Side-chain requirements for a minibinder against a DUF2247 protein

The site considered here, on a DUF2247 domain-containing protein from Bacillales, poses a problem of mixed chemistry. A tryptophan and several aliphatic side chains lie on helices, close to loops bearing aspartates and backbone polar groups. A binder must cover the nonpolar surface while compensating any polar group that it deprives of water.

The target sequence, possibly one domain of the protein, is: MIFSINIFKKNKINYDWKTLYVGFNLGLIKNSDITNYAVDFLGSHSESDNQNIVELAWGGNDIDYERLLRNILRESNVDDLVPDSDVWQLETRKWRFGILTDLEIMYQNDPEELLNKIAEVYADFDYPEDMDSFINYLTPKAGYDPSLYSPKENVARLMNYFNVFLNKEQQYLQKIA

The starting design, a 78-residue helical minibinder, is: MRRRSRRRRRRLSEEERKILARRIKVLLILVERYGGGNPEISEEAEDFIEELETDEEIDIEDALDKGRQIIKGIRENN

Co-folded model of the target and the binder:
Amino acid sequence: MIFSINIFKKNKINYDWKTLYVGFNLGLIKNSDITNYAVDFLGSHSESDNQNIVELAWGGNDIDYERLLRNILRESNVDDLVPDSDVWQLETRKWRFGILTDLEIMYQNDPEELLNKIAEVYADFDYPEDMDSFINYLTPKAGYDPSLYSPKENVARLMNYFNVFLNKEQQYLQKIA
Amino acid sequence: MRRRSRRRRRRLSEEERKILARRIKVLLILVERYGGGNPEISEEAEDFIEELETDEEIDIEDALDKGRQIIKGIRENN
Repeated sequence: MIFSINIFKKNKINYDWKTLYVGFNLGLIKNSDITNYAVDFLGSHSESDNQNIVELAWGGNDIDYERLLRNILRESNVDDLVPDSDVWQLETRKWRFGILTDLEIMYQNDPEELLNKIAEVYADFDYPEDMDSFINYLTPKAGYDPSLYSPKENVARLMNYFNVFLNKEQQYLQKIA
Repeated sequence: MRRRSRRRRRRLSEEERKILARRIKVLLILVERYGGGNPEISEEAEDFIEELETDEEIDIEDALDKGRQIIKGIRENN
């Protein structure tokens, strides 16, 4: 699924070239999203004279978007943006949050289907432990017996954990970046 | 302009017009930033922008190539 970078603006989460690079490498954005960001960047940074940004803003099918992004990052002294780095993991959390927030809005009237979509995100992001408590196919923690509650009550319980998680994640991401 | 380029001219879809609008914005930024120091290149860029804004049928591939050549010229002369 491809998502718009506008999710960060809507949620007041800072994003920059690092966010685009990670999103591109995760397959979450299109070439046109990069081009649009580059055009907006040039418009708001009138003294910028970065050839890589200009080439991205022009766009086209014949340019190497990944290499141009890498060059921009290198010129900004961001040399270690690799999958195991803390910076990469932070940018990945921004994307996970944005995707989950869009899903919540899209499926707000269908919490069972929302939980199914959340479980897909869980798998797509390699089963992060901070999501375990609201995944609808995992065994609940000891002391909770779902057979003692209605299906609706069990869904509501998971939705509560998810909402708490989203609120915490938003506060963290808005503070850090 | 070559005759084969004219044979590829066609009406643009809405998506193609959005792409073109984005290119026009980039050219305007570059002409504003660099064009005042080289009137020949600035005039070429302005003529190209006018062509993109007024022609109902455009060869997208040819327009992209021309745009890249103009951008290269602006940057090389500044």

All structures and outcomes described here come from computational prediction and assessment of the interface, and none is measured. The starting binder meets the target through its first and third helices. Each variant is made from, and compared with, the current lead, meaning the best design so far and initially the starting design.

1. L30E replaces a leucine in the binder's first helix that rests against target V54. The replacement likely makes the binder a looser one than the current lead, and it is not kept. The variant cannot be placed reliably on the target, so its new contacts are unknown. A plausible cause is the cost of burying a carboxylate against a valine.

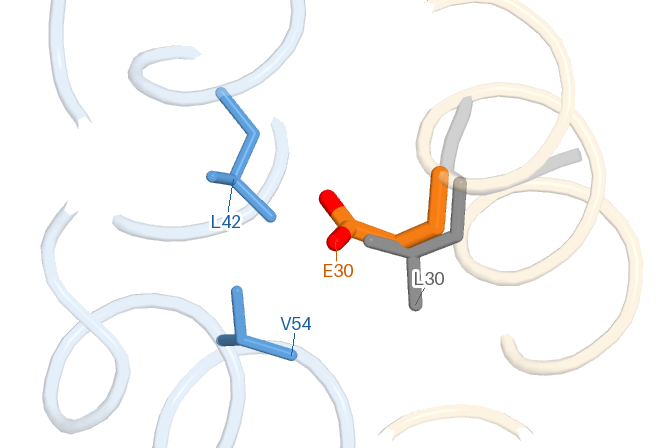
Binder replacement L30E, with the old side chain in gray, the new one in orange and target residues L42 and V54 in blue. Only one of the repeated predictions is pictured each time, with dashes for its possible hydrogen bonds; the text goes by what most predictions agree on, which may be fewer bonds.

2. L30N exchanges the same leucine, the partner of target V54, for a small neutral amide. Following this replacement, the complex shows impaired predicted binding, and leucine stays. No dependable arrangement of the two chains emerges. Since asparagine and glutamate both fare poorly, the loss of nonpolar surface is a better shared explanation than charge.

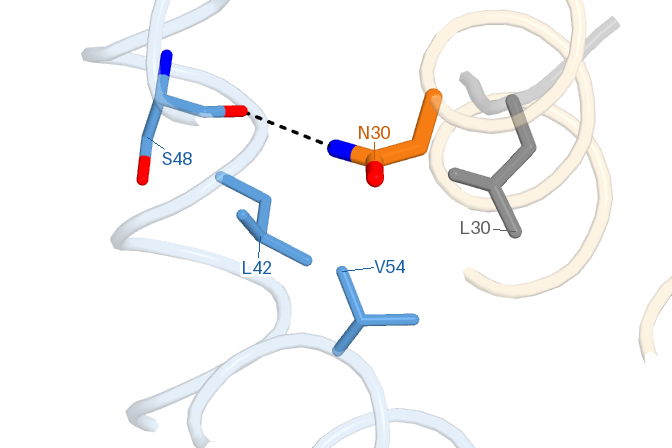
Binder replacement L30N beside target L42, S48 and V54.

3. R22M alters a first-helix arginine that lies against target T35 and N36 and hydrogen-bonds to the latter. Predicted affinity is diminished versus the current lead, so the arginine is retained. The variant's binding geometry is uncertain. Methionine can imitate the aliphatic stem of arginine but lacks its charged, hydrogen-bonding tip, which suggests that the tip contributes.

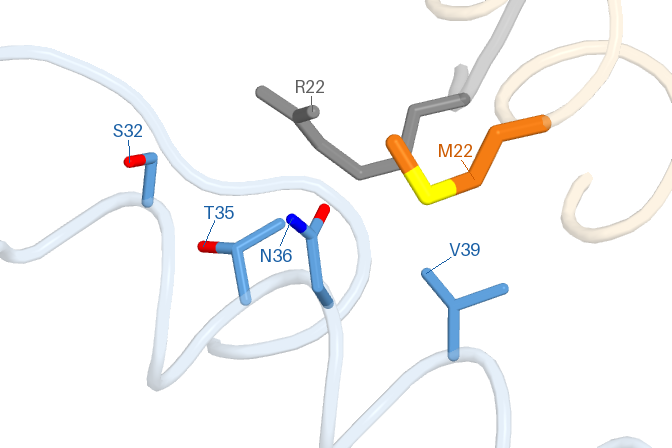
Binder replacement R22M with target S32, T35, N36 and V39.

4. V26Y puts tyrosine in place of a first-helix valine that touches target V39 and A57. With this replacement present, the binder's hold is expected to loosen greatly, and the variant is set aside. The prediction settles on no trustworthy complex. The phenol ring probably needs more room than exists between the helices.

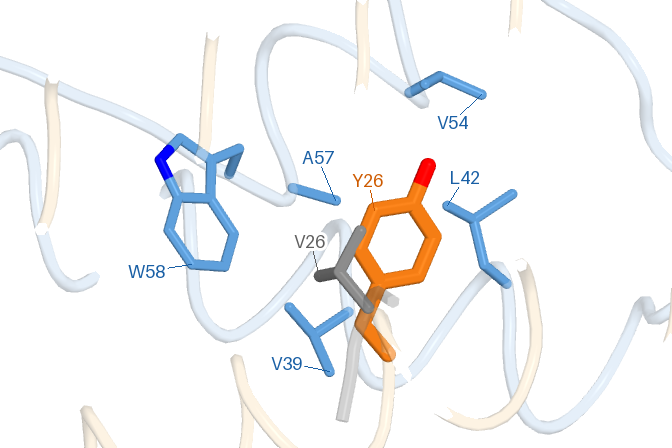
Binder replacement V26Y among target V39, L42, V54, A57 and W58.

5. V26I adds a single carbon to that valine, still facing target V39 and A57. This likely makes the binder looser than the current lead, and it is not adopted. No contacts can be assigned with confidence. Because isoleucine preserves both branching and hydrophobicity, the result points to a tight limit on volume.

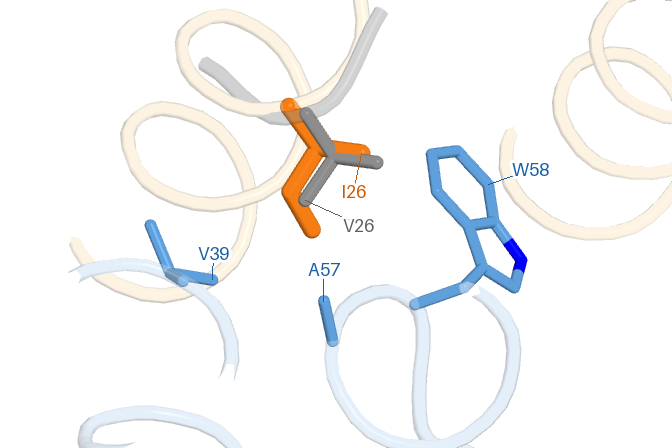
Binder replacement V26I near target V39, A57 and W58.

6. V26F presents a phenyl ring where the valine meets target V39 and A57. After the replacement, modelled binding is severely impaired, and valine remains. Although the bound arrangement is unresolved, the series is consistent with crowding: isoleucine is penalized, and the aromatic rings much more so, with or without a hydroxyl.

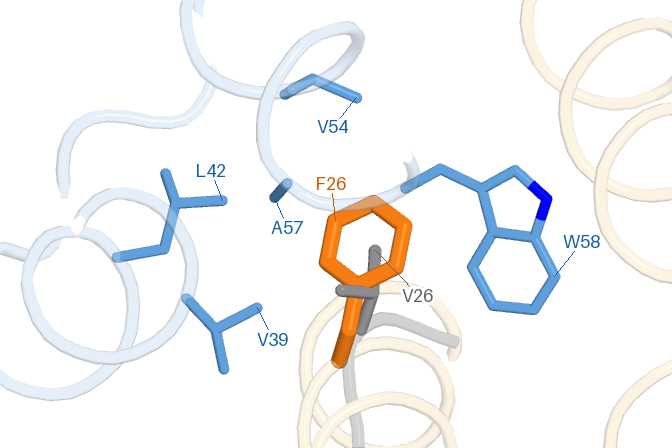
Binder replacement V26F among target V39, L42, V54, A57 and W58.

7. R33F replaces a first-helix arginine that hydrogen-bonds to the backbone of target L42, S46 and S48 and leans on S46. Computed affinity falls below that of the current lead, which stands. The variant has no reliable placement of its own. Phenylalanine cannot donate hydrogen bonds, so it presumably leaves these backbone carbonyls without their partner.

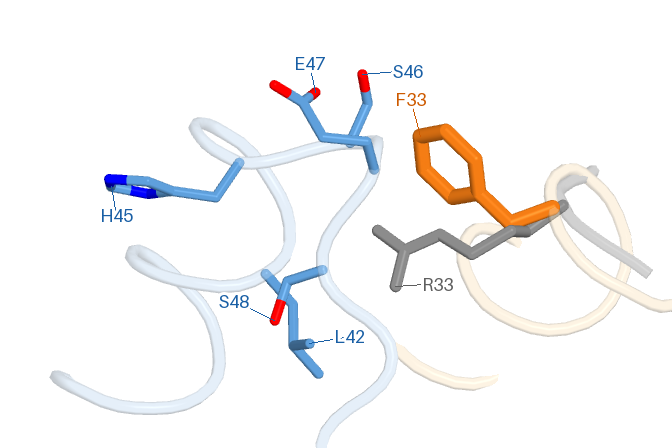
Binder replacement R33F, superimposed on the earlier design's pose, with target L42, H45, S46, E47 and S48.

8. L30W and G67L enlarge two binder residues together: L30, which contacts target V54, and G67 in the third helix, which only grazes target W58. Provided both are present, the predicted hold loosens greatly, and neither is kept. The resulting interface is ill defined. Overfilling is a reasonable inference, but the effect cannot be assigned to either replacement alone.

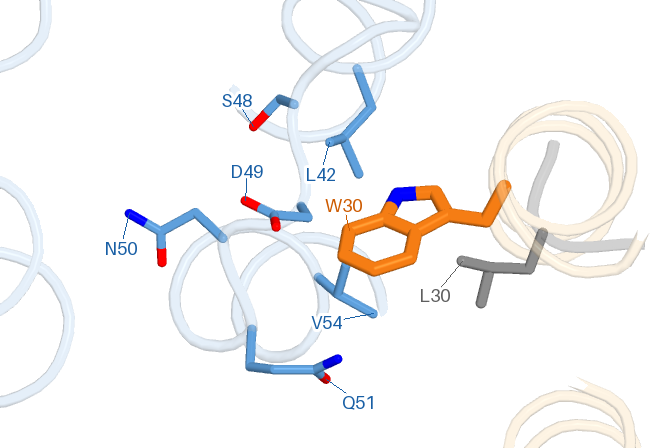
Binder replacement L30W with target L42, S48, D49, N50, Q51 and V54.

9. R23G removes a first-helix side chain that lies against target W58 and hydrogen-bonds to its backbone. The binder is likely neither tighter nor looser, and the current lead is unchanged. Glycine makes only marginal contact with W58. The arginine therefore seems to add little net benefit, perhaps because ordering and desolvating it offset its interactions.

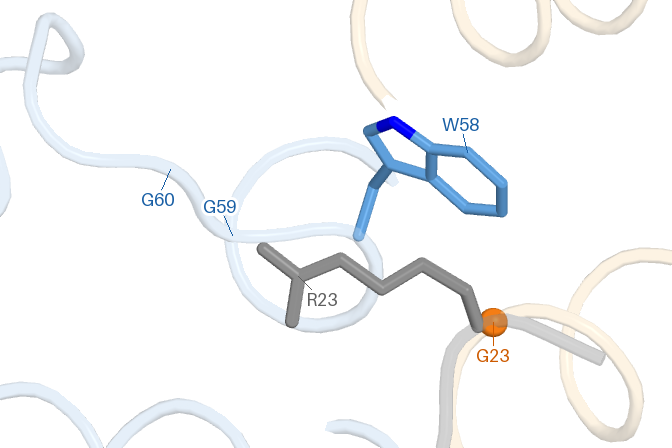
Binder replacement R23G beside target W58, G59 and G60.

10. L27R substitutes arginine for a first-helix leucine seated against target W58. Following the replacement, the complex shows strongly impaired predicted binding, and the variant is dropped. Its contacts cannot be established. Arginine can stack on tryptophan, but this position may be too enclosed to accommodate a long, charged side chain.

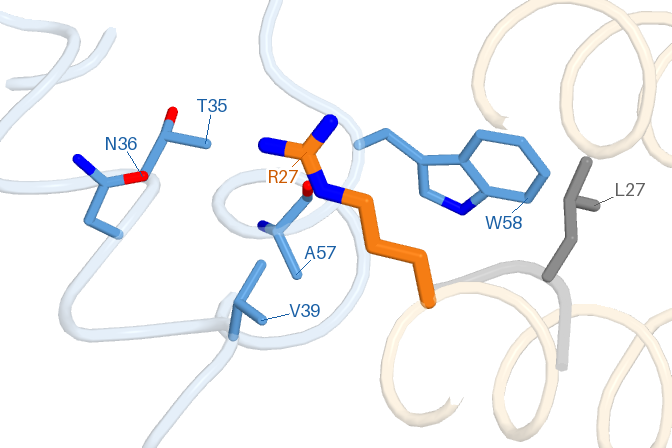
Binder replacement L27R with target T35, N36, V39, A57 and W58.

11. E46K reverses a charge in the binder's second helix, at a position with no persistent target contact. Predicted affinity is improved, and this variant becomes the current lead. The lysine makes no persistent contact either, so the contacts do not explain the gain. A more favorable long-range interaction with the acidic site is one possibility.

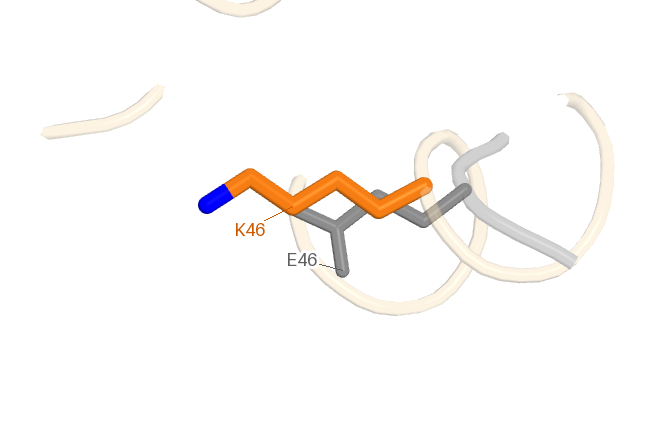
Binder replacement E46K, with no target residue near enough to be drawn.

12. I29L and R68K are made together. Binder I29, in the first helix, touches target L42, while R68, in the third, lies on target W58, hydrogen-bonds to the G59 backbone and forms a salt bridge with D62. With both replacements, the hold is expected to loosen sharply, and the pair is discarded. No credible bound geometry is obtained. Lysine may fail to reproduce arginine's simultaneous interactions, or leucine may fit L42 poorly; this variant cannot distinguish the two.

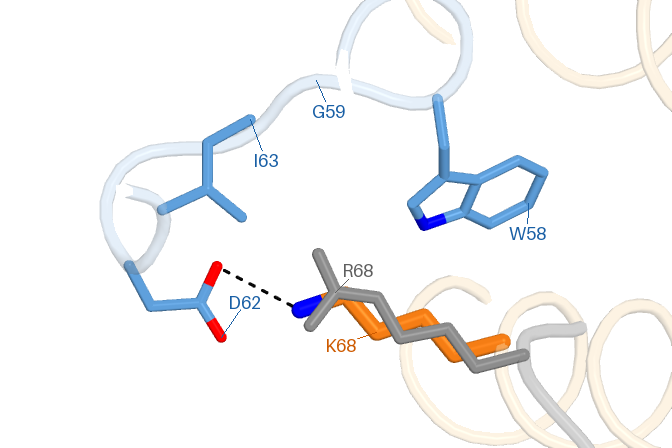
Binder replacement R68K with target W58, G59, D62 and I63.

13. I19T and R23Y both alter the first helix, where I19 has no lasting target contact and R23 touches target W58 and bonds to its backbone. Together they likely make a much tighter binder, and both join E46K in the current lead. T19 still has no lasting contact, Y23 rests on W58 without the hydrogen bond, and binder L64 gains contact with target G60. Aromatic packing on the tryptophan is an attractive explanation, although neither replacement is tested alone.

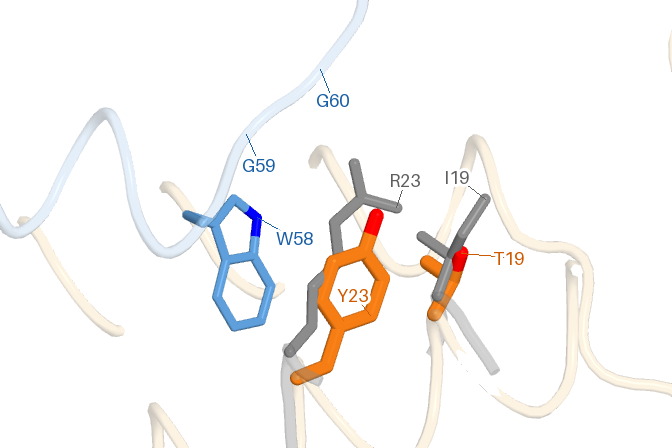
Binder replacements R23Y and I19T with target W58, G59 and G60.

14. L64I changes a third-helix leucine that contacts target G60 and hydrogen-bonds to W58 through its own backbone. Following this replacement, computed binding is greatly impaired, and isoleucine is not carried forward. The backbone bond survives, but the G60 contact disappears with nothing in its place. Branching close to the backbone may shorten the side chain's reach or strain the local helix.

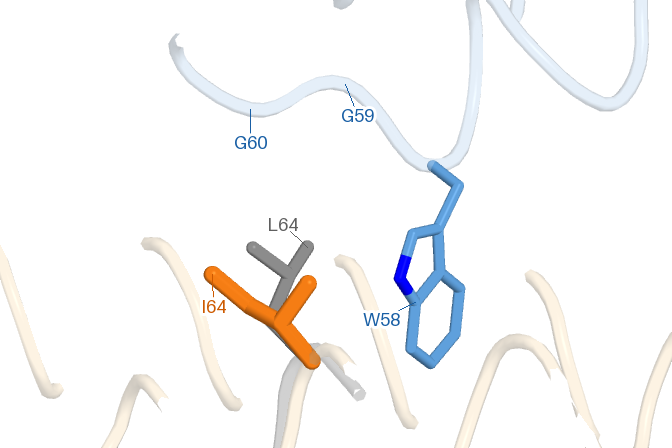
Binder replacement L64I beside target W58, G59 and G60.

15. L64K replaces the same leucine, with its contact to target G60 and backbone bond to W58, by lysine. Modelled affinity is improved, and the variant becomes the current lead. K64 keeps the backbone bond and forms a salt bridge with target D62. Like isoleucine, it gives up the G60 contact, but its flexible, unbranched chain reaches a charged partner, which probably more than compensates.

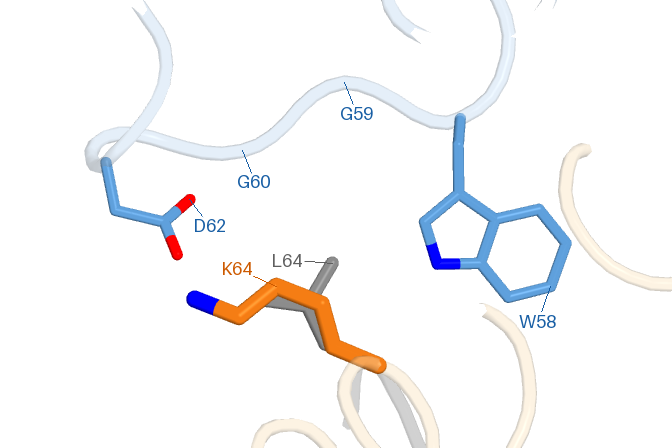
Binder replacement L64K with target W58, G59, G60 and D62.

16. L27H introduces an imidazole ring where binder L27 meets target W58. Provided histidine is present, the predicted hold loosens markedly, so leucine is retained. The variant cannot be positioned with confidence. Histidine and arginine differ in shape but are both polar, which suggests that this contact with the tryptophan calls for a nonpolar partner.

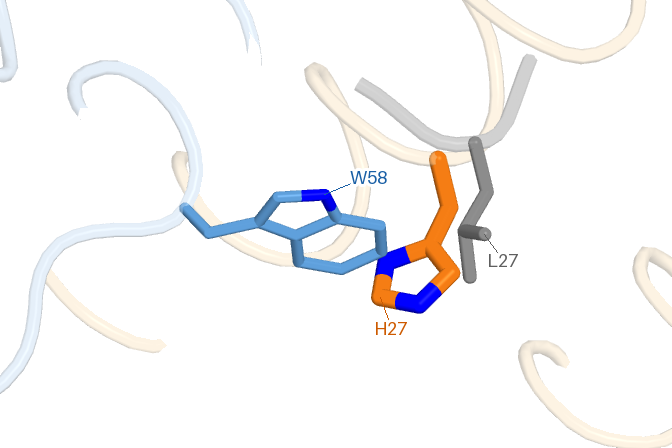
Binder replacement L27H next to target W58.

17. R75L replaces a third-helix arginine that, in the current lead, touches target Q51 and hydrogen-bonds to both Q51 and the D49 backbone. Predicted affinity is about the same, and the current lead keeps its arginine. Leucine instead contacts target V54, while the salt bridge between binder K25 and target D40 is lost. Nonpolar packing may roughly balance the polar interactions given up.

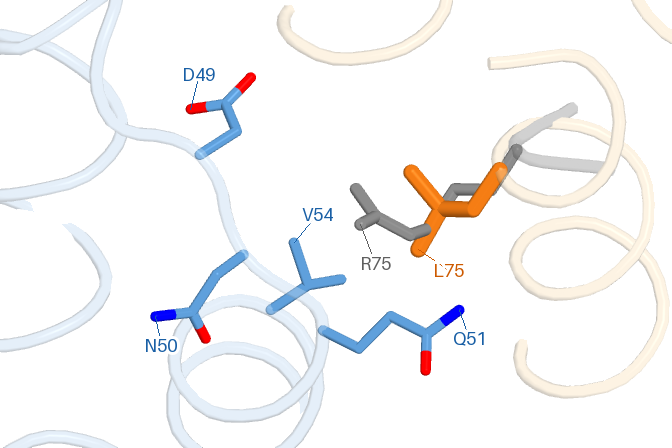
Binder replacement R75L with target D49, N50, Q51 and V54.

18. Y34T shortens a first-helix tyrosine that lies against target D49 and hydrogen-bonds to it. The replacement likely makes a far looser binder than the current lead and is not kept. The modelled complex is too uncertain to yield contacts. Threonine also carries a hydroxyl, but probably holds it too near the backbone to reach D49, and it lacks the ring's packing surface.

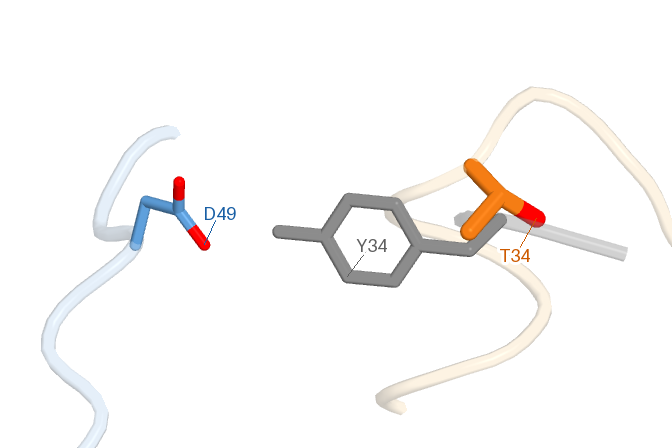
Binder replacement Y34T next to target D49.

The best design overall is variant 15, which carries I19T, R23Y, E46K and L64K. It is predicted to bind far better than the starting design, and its interface is modelled with confidence.

Its sequence is: MRRRSRRRRRRLSEEERKTLARYIKVLLILVERYGGGNPEISEEAKDFIEELETDEEIDIEDAKDKGRQIIKGIRENN

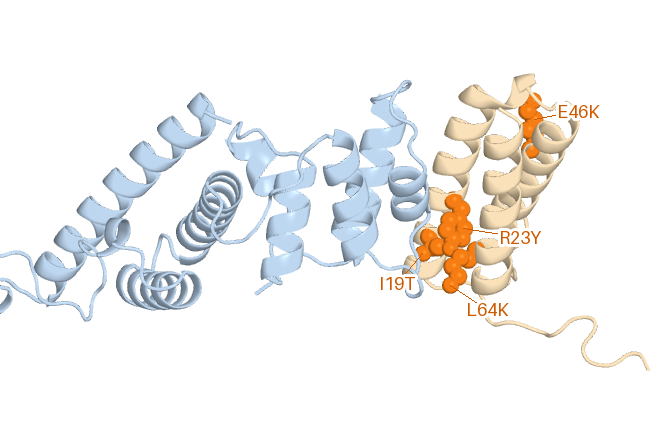
The whole final complex, with the target in pale blue, the binder in pale orange and the side chains that differ from the start as orange spheres.

The predictions favor a closely fitted nonpolar center around target W58, A57, V54 and L42. Binder Y23, V26, L27, R68 and I71 surround W58, while L30 and I71 cover V54 and I29 meets L42. Position 26 is best served by the small valine, and positions 27 and 30 by leucine. Tyrosine is favored at 23, at least in combination with T19.

Around this center, the predictions favor long hydrogen-bond donors and positive charges. In the final model, binder R22 and R33 bond to the target backbone, R33 and Y34 engage target D49, K25 pairs with D40, and K64 and R68 pair with D62. Lysine is also preferred to glutamate at binder position 46, despite having no steady contact, whereas position 75 accepts either arginine or leucine. The changes to avoid are added bulk at 26, polar side chains at 27 and 30, loss of the long donors at 22, 33 and 34, isoleucine at 64, and the combinations L30W with G67L and I29L with R68K.